# Refining a nanobody against a Nocardioides DUF3263 protein

The target was a DUF3263 domain-containing protein from Nocardioides, and the site was a patch of helices and adjoining loops.

Target sequence: MEAITEGLTEFDREILELERQWWKYPAAKESAIRERWDISATRYYQLLNVLIDRPEALEYDPMLVRRLHRVRDARRDRRSQDRALST

Starting nanobody: QVQLVESGGGLVQAGGTLKLSCAASGSGVRMHAAAWYRQAPGKQRELVASIRSGRPPEYADSVKGRFTISKDNAENTLYLRMNSLKPEDTAVYYCKALIDDLYGIEYYWGQGTQVTVSS

Backbone model:
């Protein structure tokens, strides 16, 4: 067994590779995640959120990681706006 | 610390049956997607069978109809029941599983268990 002490693990790279694919429907992506790894969508996005902040992920695929940051930032801004409007 | 430990290998005559087990150790662990691989001397490691919740298991063509993979989620244990064994099945068998624990999620490999099928 090889120890994974630093850098991206095999699973980390697989997550980023799946994110490279274009997904028309969120349900199709979530189904693919469950079929491939047997994990929930909630757990998957928790893992992705941590992964894309790691410098090793940016080194692995800078264009993808920067795009994923933009998507996350847009979601966070939308949620903040929605919450302010509902108060 | 997570470990995957295989057991159940050994010497068996052709036509025989073996059941391999692969237990995940550690507190608070959950075994997700899991698979059995094997490696014969001088050959590359090959996928034998894989299992994911909610989908039928997948098998290498060479073992279809003879081998059955299953998983016990309560025991965090992966199984491979091998029927109608052939000398060509002789190999070290490894389990591989995606394990979620208190610190994260990652693939782990067992150390392997030898299966030897005599003619």
């Amino acid at each position: 067994m090889e120890a994974i002490t630093e850098g991206l693990t095999e699973f980390d790279r697989e997550i980023l590779e799946l994110e490279r694919q274009w997904w028309k429907y969120p349900a199709a992506k979530e189904s693919a995640i469950r079929e491939r790894w047997d994990i929930s969508a909630t757990r998957y996005y928790q893992l992705l959120n941590v992964l894309i902040d790691r410098p090793e992920a940016l080194e692995y695929d800078p264009m993808l990681v920067r795009r994923l940051h933009r998507v996350r930032d847009a979601r966070r801004d939308r949620r903040s706006q929605d919450r302010a409007l509902s108060t | 610390q997570v470990q995957l430990v295989e057991s159940g290998g050994g010497l068996v005559q052709a036509g025989g049956t073996l059941k391999l087990s692969c237990a995940a150790s550690g507190s608070g662990v959950r075994m997700h997607a899991a698979a059995w691989y094997r490696q014969a001397p001088g050959k590359q490691r090959e996928l034998v069978a894989s299992i994911r919740s909610g989908r039928p298991p997948e098998y290498a063509d060479s073992v279809k109809g003879r081998f059955t993979i299953s998983k016990d989620n309560a025991e965090n244990t992966l199984y491979l029941r091998m029927n109608s064994l052939k000398p060509e099945d002789t190999a070290v068998y490894y389990c591989k599983a995606l394990i979620d624990d208190l610190y994260g999620i990652e693939y782990y490999w067992g150390q392997g268990t030898q299966v030897t099928v005599s003619s």

On the target, nonpolar Phe11, Trp37, Ile39 and Leu47 lay among charged residues, including Glu10, Glu14, Glu35, Asp38 and Arg43. Numbering is sequential along each chain, not an antibody scheme, and residues belong to the nanobody unless assigned to the target.

All structures were computed, and every outcome came from comparing predicted interfaces, not from measurement. Each design was made from and compared with the best so far, called the parent.

## CDR3 and its neighbours

Leu98→Tyr with Glu106→Tyr was predicted to be strongly destabilizing for binding. In the parent's CDR3, Leu98 rested against target Phe11 and Trp37, and Glu106 against target Thr9. The variant could not be placed reliably, perhaps because the rings needed more room.

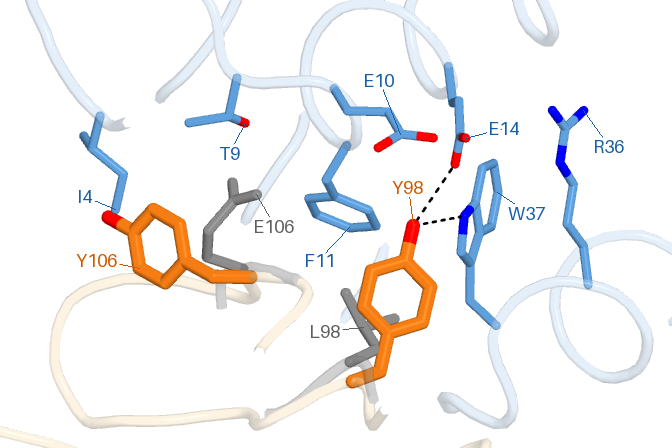
Leu98→Tyr and Glu106→Tyr near target Thr9, Phe11 and Trp37, with old side chains gray, new ones orange and target residues blue. Throughout, dashed lines are the polar contacts of just the one model drawn; the text counts only contacts that most of the models share.

His32→Gly, Asp100→Glu, Ile105→Val and Glu106→Gln together gave a predicted gain in affinity. In CDR1, Gly32 gave up histidine's hydrogen bond to the backbone of target Asp38, but Arg30 supplied one. The longer Glu100 kept the salt bridge to target Arg43 and added packing. Val105 still met target Phe11 and Leu47, while Gln106 only grazed the surface. This design became the parent.

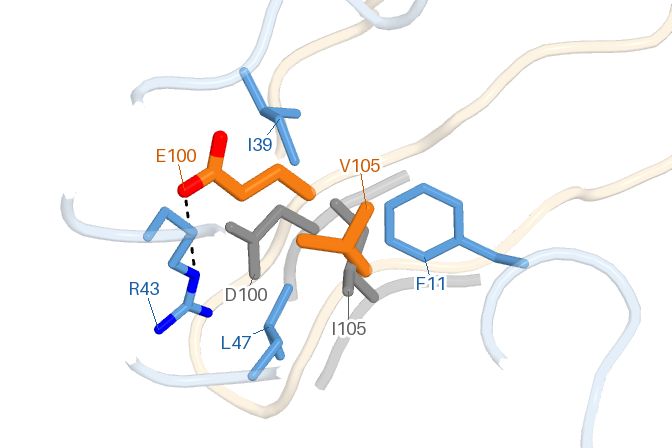
Ile105→Val and Asp100→Glu beside target Phe11, Arg43 and Leu47.

With Lys96→Leu, Leu98→Ile, Gly104→Arg and Tyr107→Met, the binder's modelled hold was far weaker, and no dependable arrangement emerged. Lys96 had paired with target Glu10, and Tyr107 had hydrogen-bonded to target Glu14 and Trp37. Their nonpolar replacements probably could not do either job.

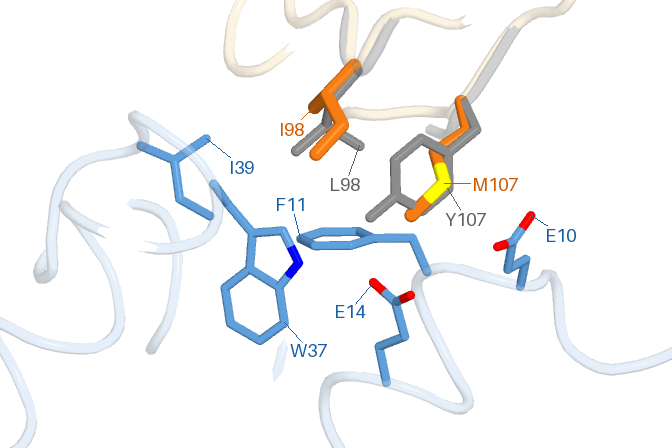
Tyr107→Met and Leu98→Ile, overlaid on the parent's pose, near target Phe11, Glu14 and Trp37.

Arg55→Thr, Leu98→Asn, Asp101→Asn and Tyr107→Arg were jointly computed to be highly destabilizing. The nanobody bound in a different orientation, with Asn98 hydrogen-bonded to target Glu35, Asn101 brushing target Trp23, and neither Thr55 nor Arg107 in lasting contact. Polar replacements may have released CDR3 from the aromatic patch.

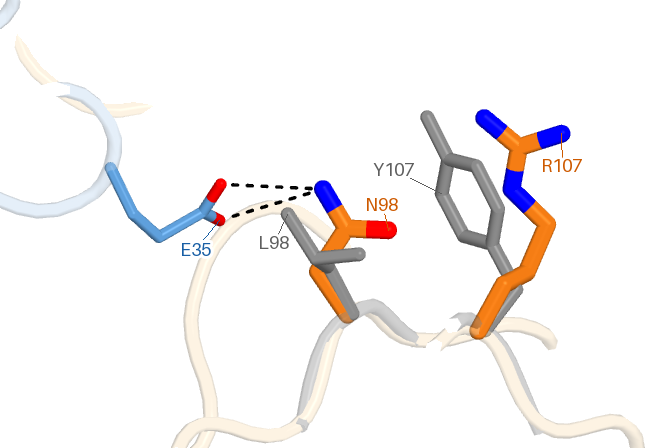
Tyr107→Arg and Leu98→Asn with target Glu35, the parent overlaid on the new pose.

## CDR2 and the nonpolar patch

Ser53→Pro with Gln106→Glu brought essentially no change in predicted affinity. In CDR2, proline exchanged serine's hydrogen bonds to target Asp38 for packing against target Glu35 and Asp38. Arg52 left target Arg36, but Glu106 met target Thr9 and Arg30 gained a salt bridge to target Asp38. These trades apparently cancelled, and the parent stayed.

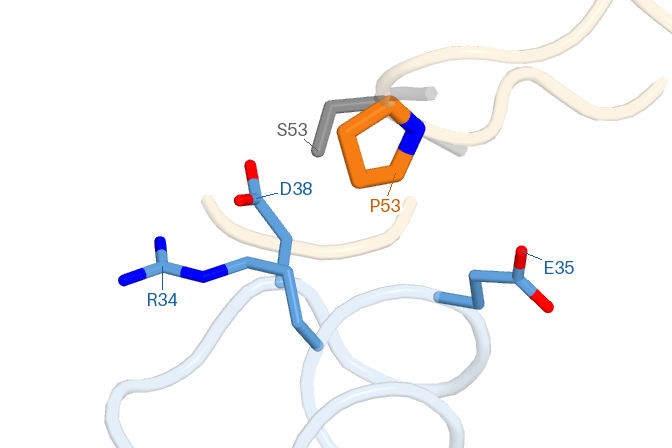
Ser53→Pro beside target Arg34, Glu35 and Asp38.

In the Leu98→Val and Leu102→Ile design, the expected hold was about the same. The shorter valine kept target Trp37 but no longer reached target Phe11, while position 102 remained peripheral. New contacts elsewhere, including Arg30's salt bridge to target Asp38, may have compensated. Neither substitution was kept.

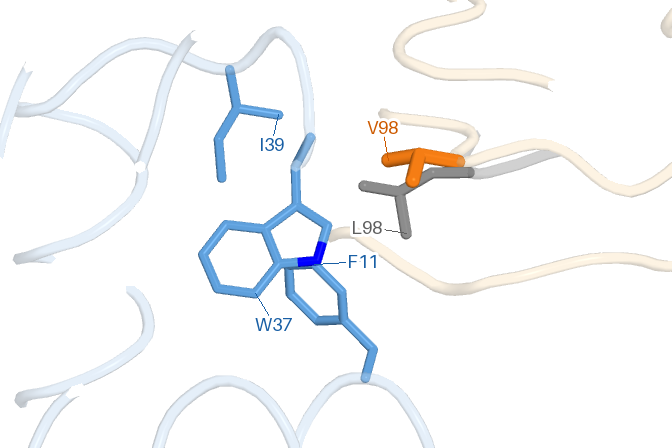
Leu98→Val near target Phe11, Trp37 and Ile39.

Arg52→Gly with Val105→Ile was predicted to stabilize binding. The restored isoleucine reached target Ile39 as well as Phe11 and Leu47. Arginine's packing at 52 disappeared and Arg55 let go of target Glu35, but Ser53 traded its hydrogen bond to target Asp38 for a backbone-to-backbone bond with target Glu35 and packing against target Arg34. Removing a long side chain may have let CDR2 settle closer. Arg30 also gained its salt bridge, and this design became the parent.

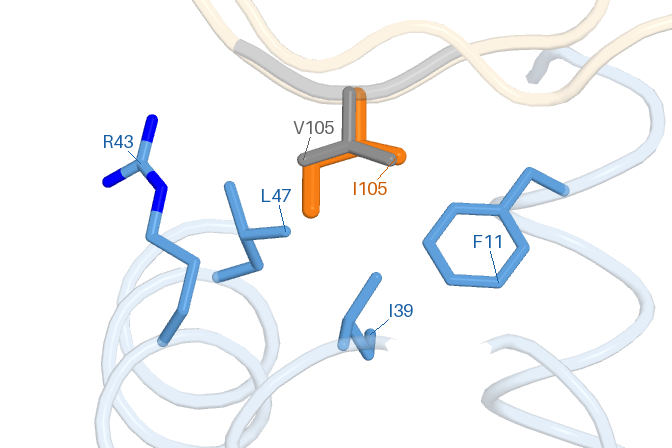
Val105→Ile among target Phe11, Ile39 and Leu47.

## The aromatic centre and its charged rim

Gly32→Lys with Leu98→Gln produced a large loss in computed affinity and left the nanobody's position uncertain. Gly32 had scarcely touched the target, whereas Leu98 had covered target Phe11 and Trp37. A polar amide probably suited those rings poorly, though the lysine may also have contributed.

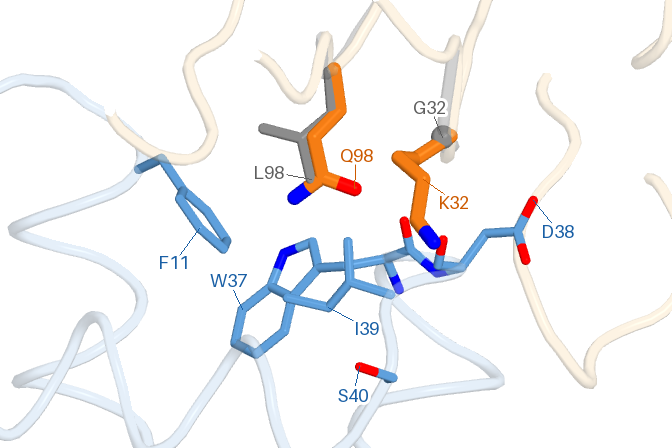
Leu98→Gln and Gly32→Lys, overlaid on the parent's pose, near target Phe11, Trp37 and Asp38.

With Gly54→Lys and Glu100→Ile, the predicted hold was weaker. Lys54 found no consistent partner. Ile100 leaned on target Ile39, but that apparently did not repay the lost salt bridge to target Arg43.

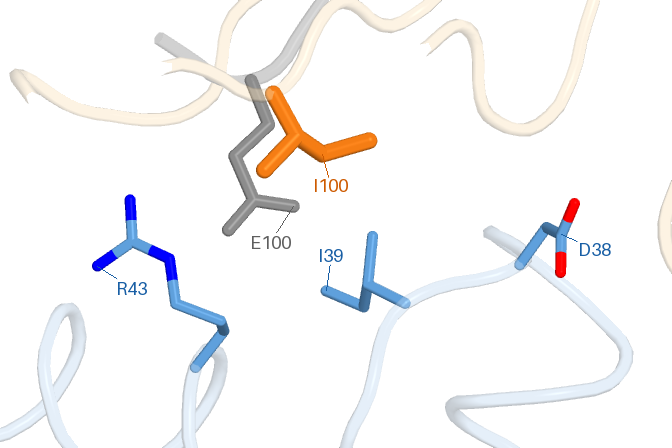
Glu100→Ile near target Ile39 and Arg43.

Leu98→Met with Leu102→Glu was modelled as severely destabilizing. Methionine kept leucine's aromatic partners, and Glu102 lost only a glancing contact with target Arg43. Farther away, Ser53 lost its packing and its backbone bond to target Glu35. The local contacts did not explain so large a drop.

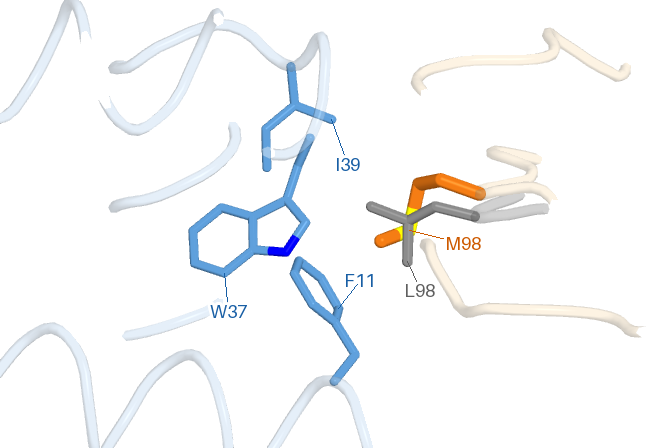
Leu98→Met beside target Phe11, Trp37 and Ile39.

Gly32→Lys with Ile105→Trp showed a steep loss in predicted affinity, without a trustworthy binding geometry. Ile105 had fitted against target Phe11, Ile39 and Leu47, where tryptophan may have been too bulky. Its effect could not be separated from the lysine's.

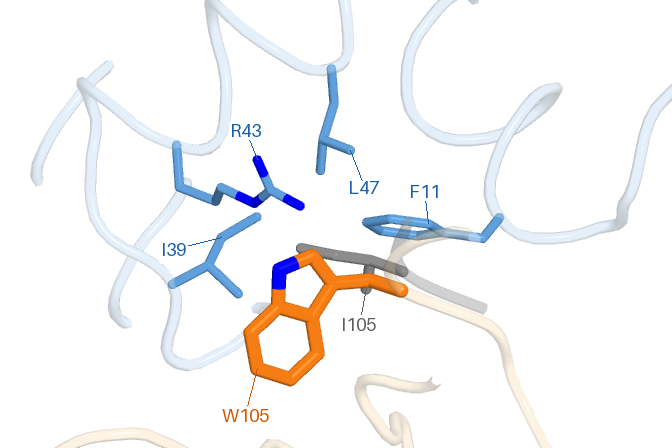
Ile105→Trp near target Phe11, Ile39 and Leu47.

In the design carrying Arg30→Met, Gly52→Ala, Ile105→Leu and Tyr107→Asp, the computed hold was much weaker and the placement unresolved. Methionine could not reproduce Arg30's salt bridge to target Asp38. Aspartate at 107 removed a ring that had lain against target Glu10, Phe11 and Glu14, and the two acids would probably repel it.

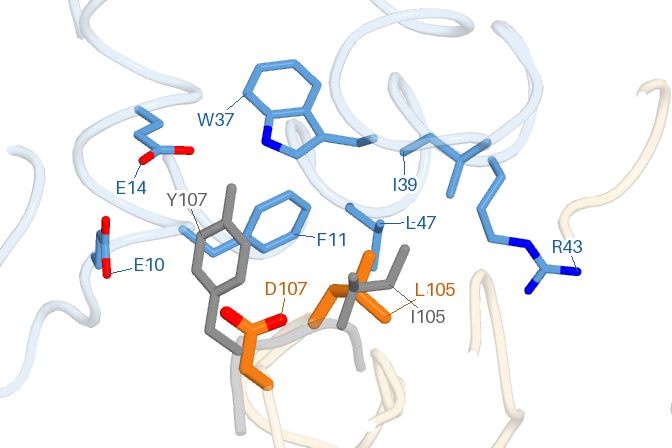
Ile105→Leu and Tyr107→Asp near target Glu10, Phe11, Glu14 and Leu47.

## Around target Asp38 and across to CDR3

Gly32→His with Leu98→Ile was predicted to destabilize binding. Ile98 retained both aromatic partners, and His32 regained its backbone bond to target Asp38 and its packing on target Asp38 and Ile39. However, Arg30 lost both links to target Asp38, and Ser53 lost its backbone bond to target Glu35, which may have outweighed the gains.

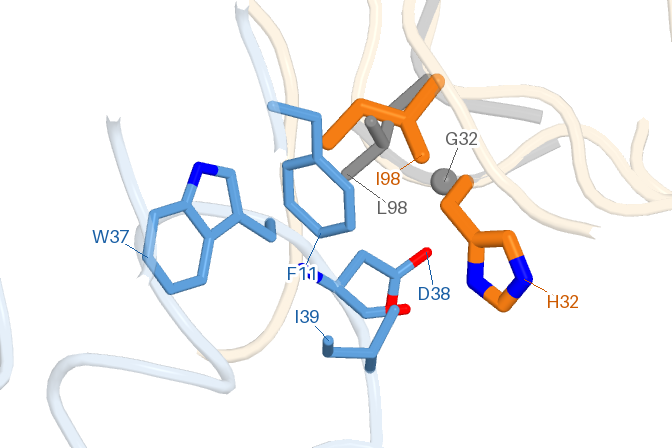
Leu98→Ile and Gly32→His beside target Phe11, Trp37, Asp38 and Ile39.

Arg30→Lys, Ser53→Glu, Gly54→Tyr and Glu100→Gly gave a large loss in modelled affinity. Tyr54 added packing and a hydrogen bond to target Arg34, but the salt bridges from positions 30 and 100 vanished. Glu53 also brought a negative charge close to target Asp38, a likely source of repulsion.

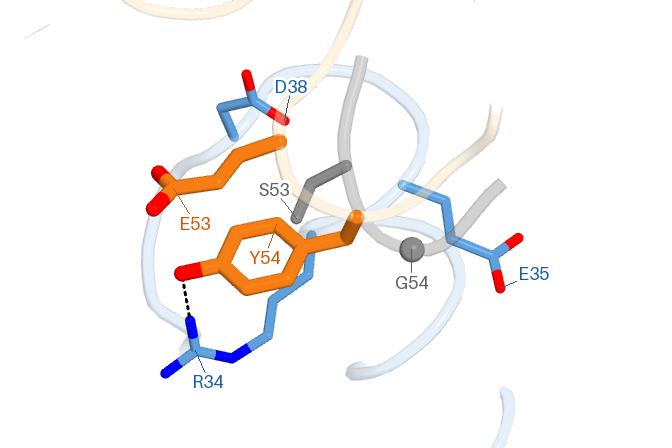
Ser53→Glu and Gly54→Tyr near target Arg34, Glu35 and Asp38.

With Gly32→His and Gly52→Ser, the binder's predicted hold was stronger. His32 again took over from Arg30 at target Asp38. This time, the small Ser52 hydrogen-bonded to the backbone of target Arg34, Glu35 and Asp38, Ser53 bonded to target Asp38, and Arg55 returned to target Glu35. The contrast with the earlier histidine design suggested that the accompanying substitution mattered. This design became the parent.

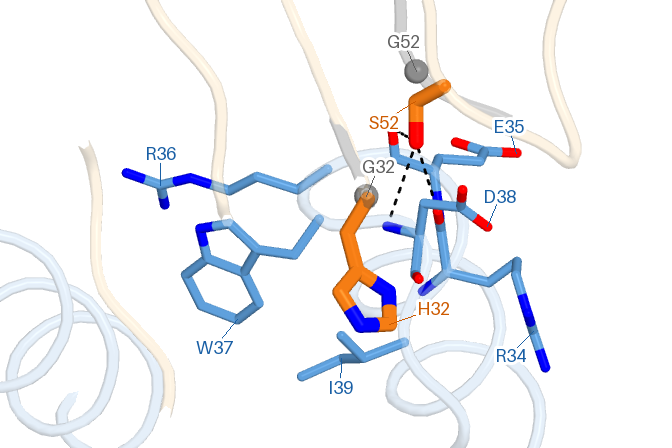
Gly52→Ser and Gly32→His along target Arg34 to Ile39.

Ser52→Glu, Ser53→Ala, Leu98→Phe and Glu100→Asp were together computed to be very destabilizing, and yielded no credible complex. Both serine hydroxyls were gone, and a larger, acidic residue at 52 probably fitted badly near target Glu35 and Asp38. The CDR3 substitutions may have added to the cost.

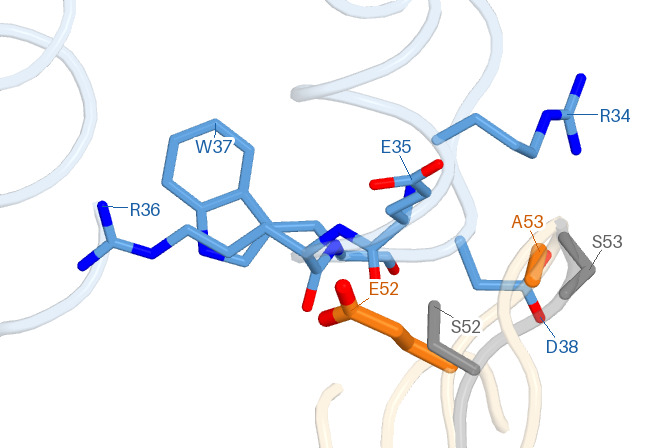
Ser52→Glu and Ser53→Ala, overlaid on the parent's pose, near target Glu35 and Asp38.

Arg55→Glu, Leu98→Ile, Ile105→Met and Tyr107→His led to a major loss in expected affinity, again with no reliable placement. An acid replaced the arginine that had contacted target Glu35, and all three side chains packed around target Phe11 changed shape at once. Either disruption could have contributed.

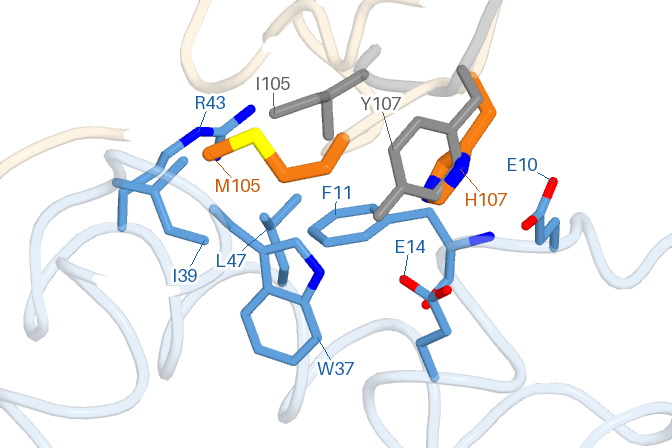
Tyr107→His and Ile105→Met, overlaid on the parent's pose, near target Phe11, Glu14 and Leu47.

In the His32→Lys and Gln106→Glu design, the modelled hold was weaker. Lysine preserved the packing against target Asp38 and Ile39 but lacked histidine's hydrogen bond to the target backbone. Glu106 gained a hydrogen bond to target Thr9, apparently too little to compensate.

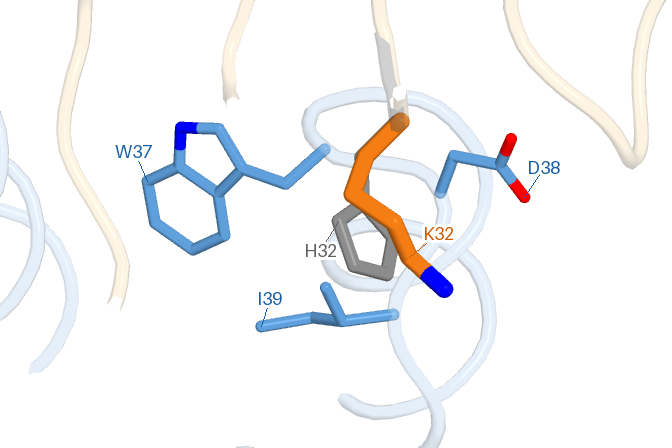
His32→Lys beside target Trp37, Asp38 and Ile39.

## The whole interface

The best design carried Arg52→Ser, Asp100→Glu and Glu106→Gln, with His32 and Ile105 restored. It was predicted to bind far better than the starting nanobody.

Final sequence: QVQLVESGGGLVQAGGTLKLSCAASGSGVRMHAAAWYRQAPGKQRELVASISSGRPPEYADSVKGRFTISKDNAENTLYLRMNSLKPEDTAVYYCKALIEDLYGIQYYWGQGTQVTVSS

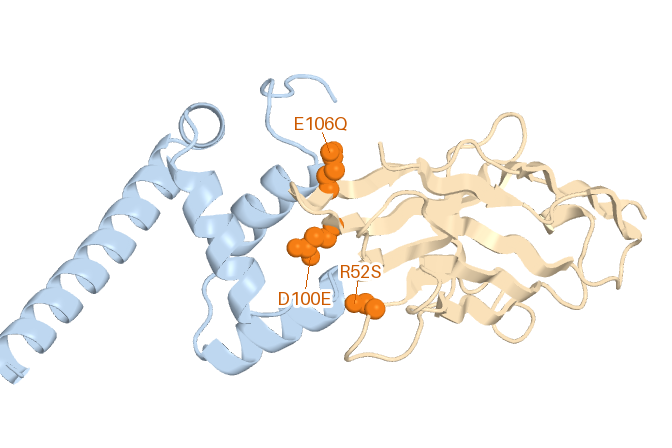
The final complex, with the target pale blue, the binder pale orange and side chains that differ from the start as orange spheres.

The predictions favored a nonpolar centre around target Phe11, Trp37 and Leu47, made of leucine at 98, isoleucine or valine at 105, and tyrosine at 107, which also hydrogen-bonded to target Glu14 and Trp37. Among replacements for Leu98, only valine appeared in a design that matched its parent. Complementary charges surrounded this centre, with Lys96, Lys71 and Glu100 facing target Glu10, Asp38 and Arg43, respectively. Along target Arg34 to Ile39, the predictions preferred hydrogen bonds from His32, the Ala33 backbone, Arg55 and small serines at 52 and 53.

Because substitutions always came in groups, these preferences remain inferences. On that evidence, the predictions favored avoiding aromatic or polar residues at 98, great bulk at 105, lysine at 32, acids in CDR2 facing target Glu35 and Asp38, and the loss of either Tyr107 or the negative charge at 100.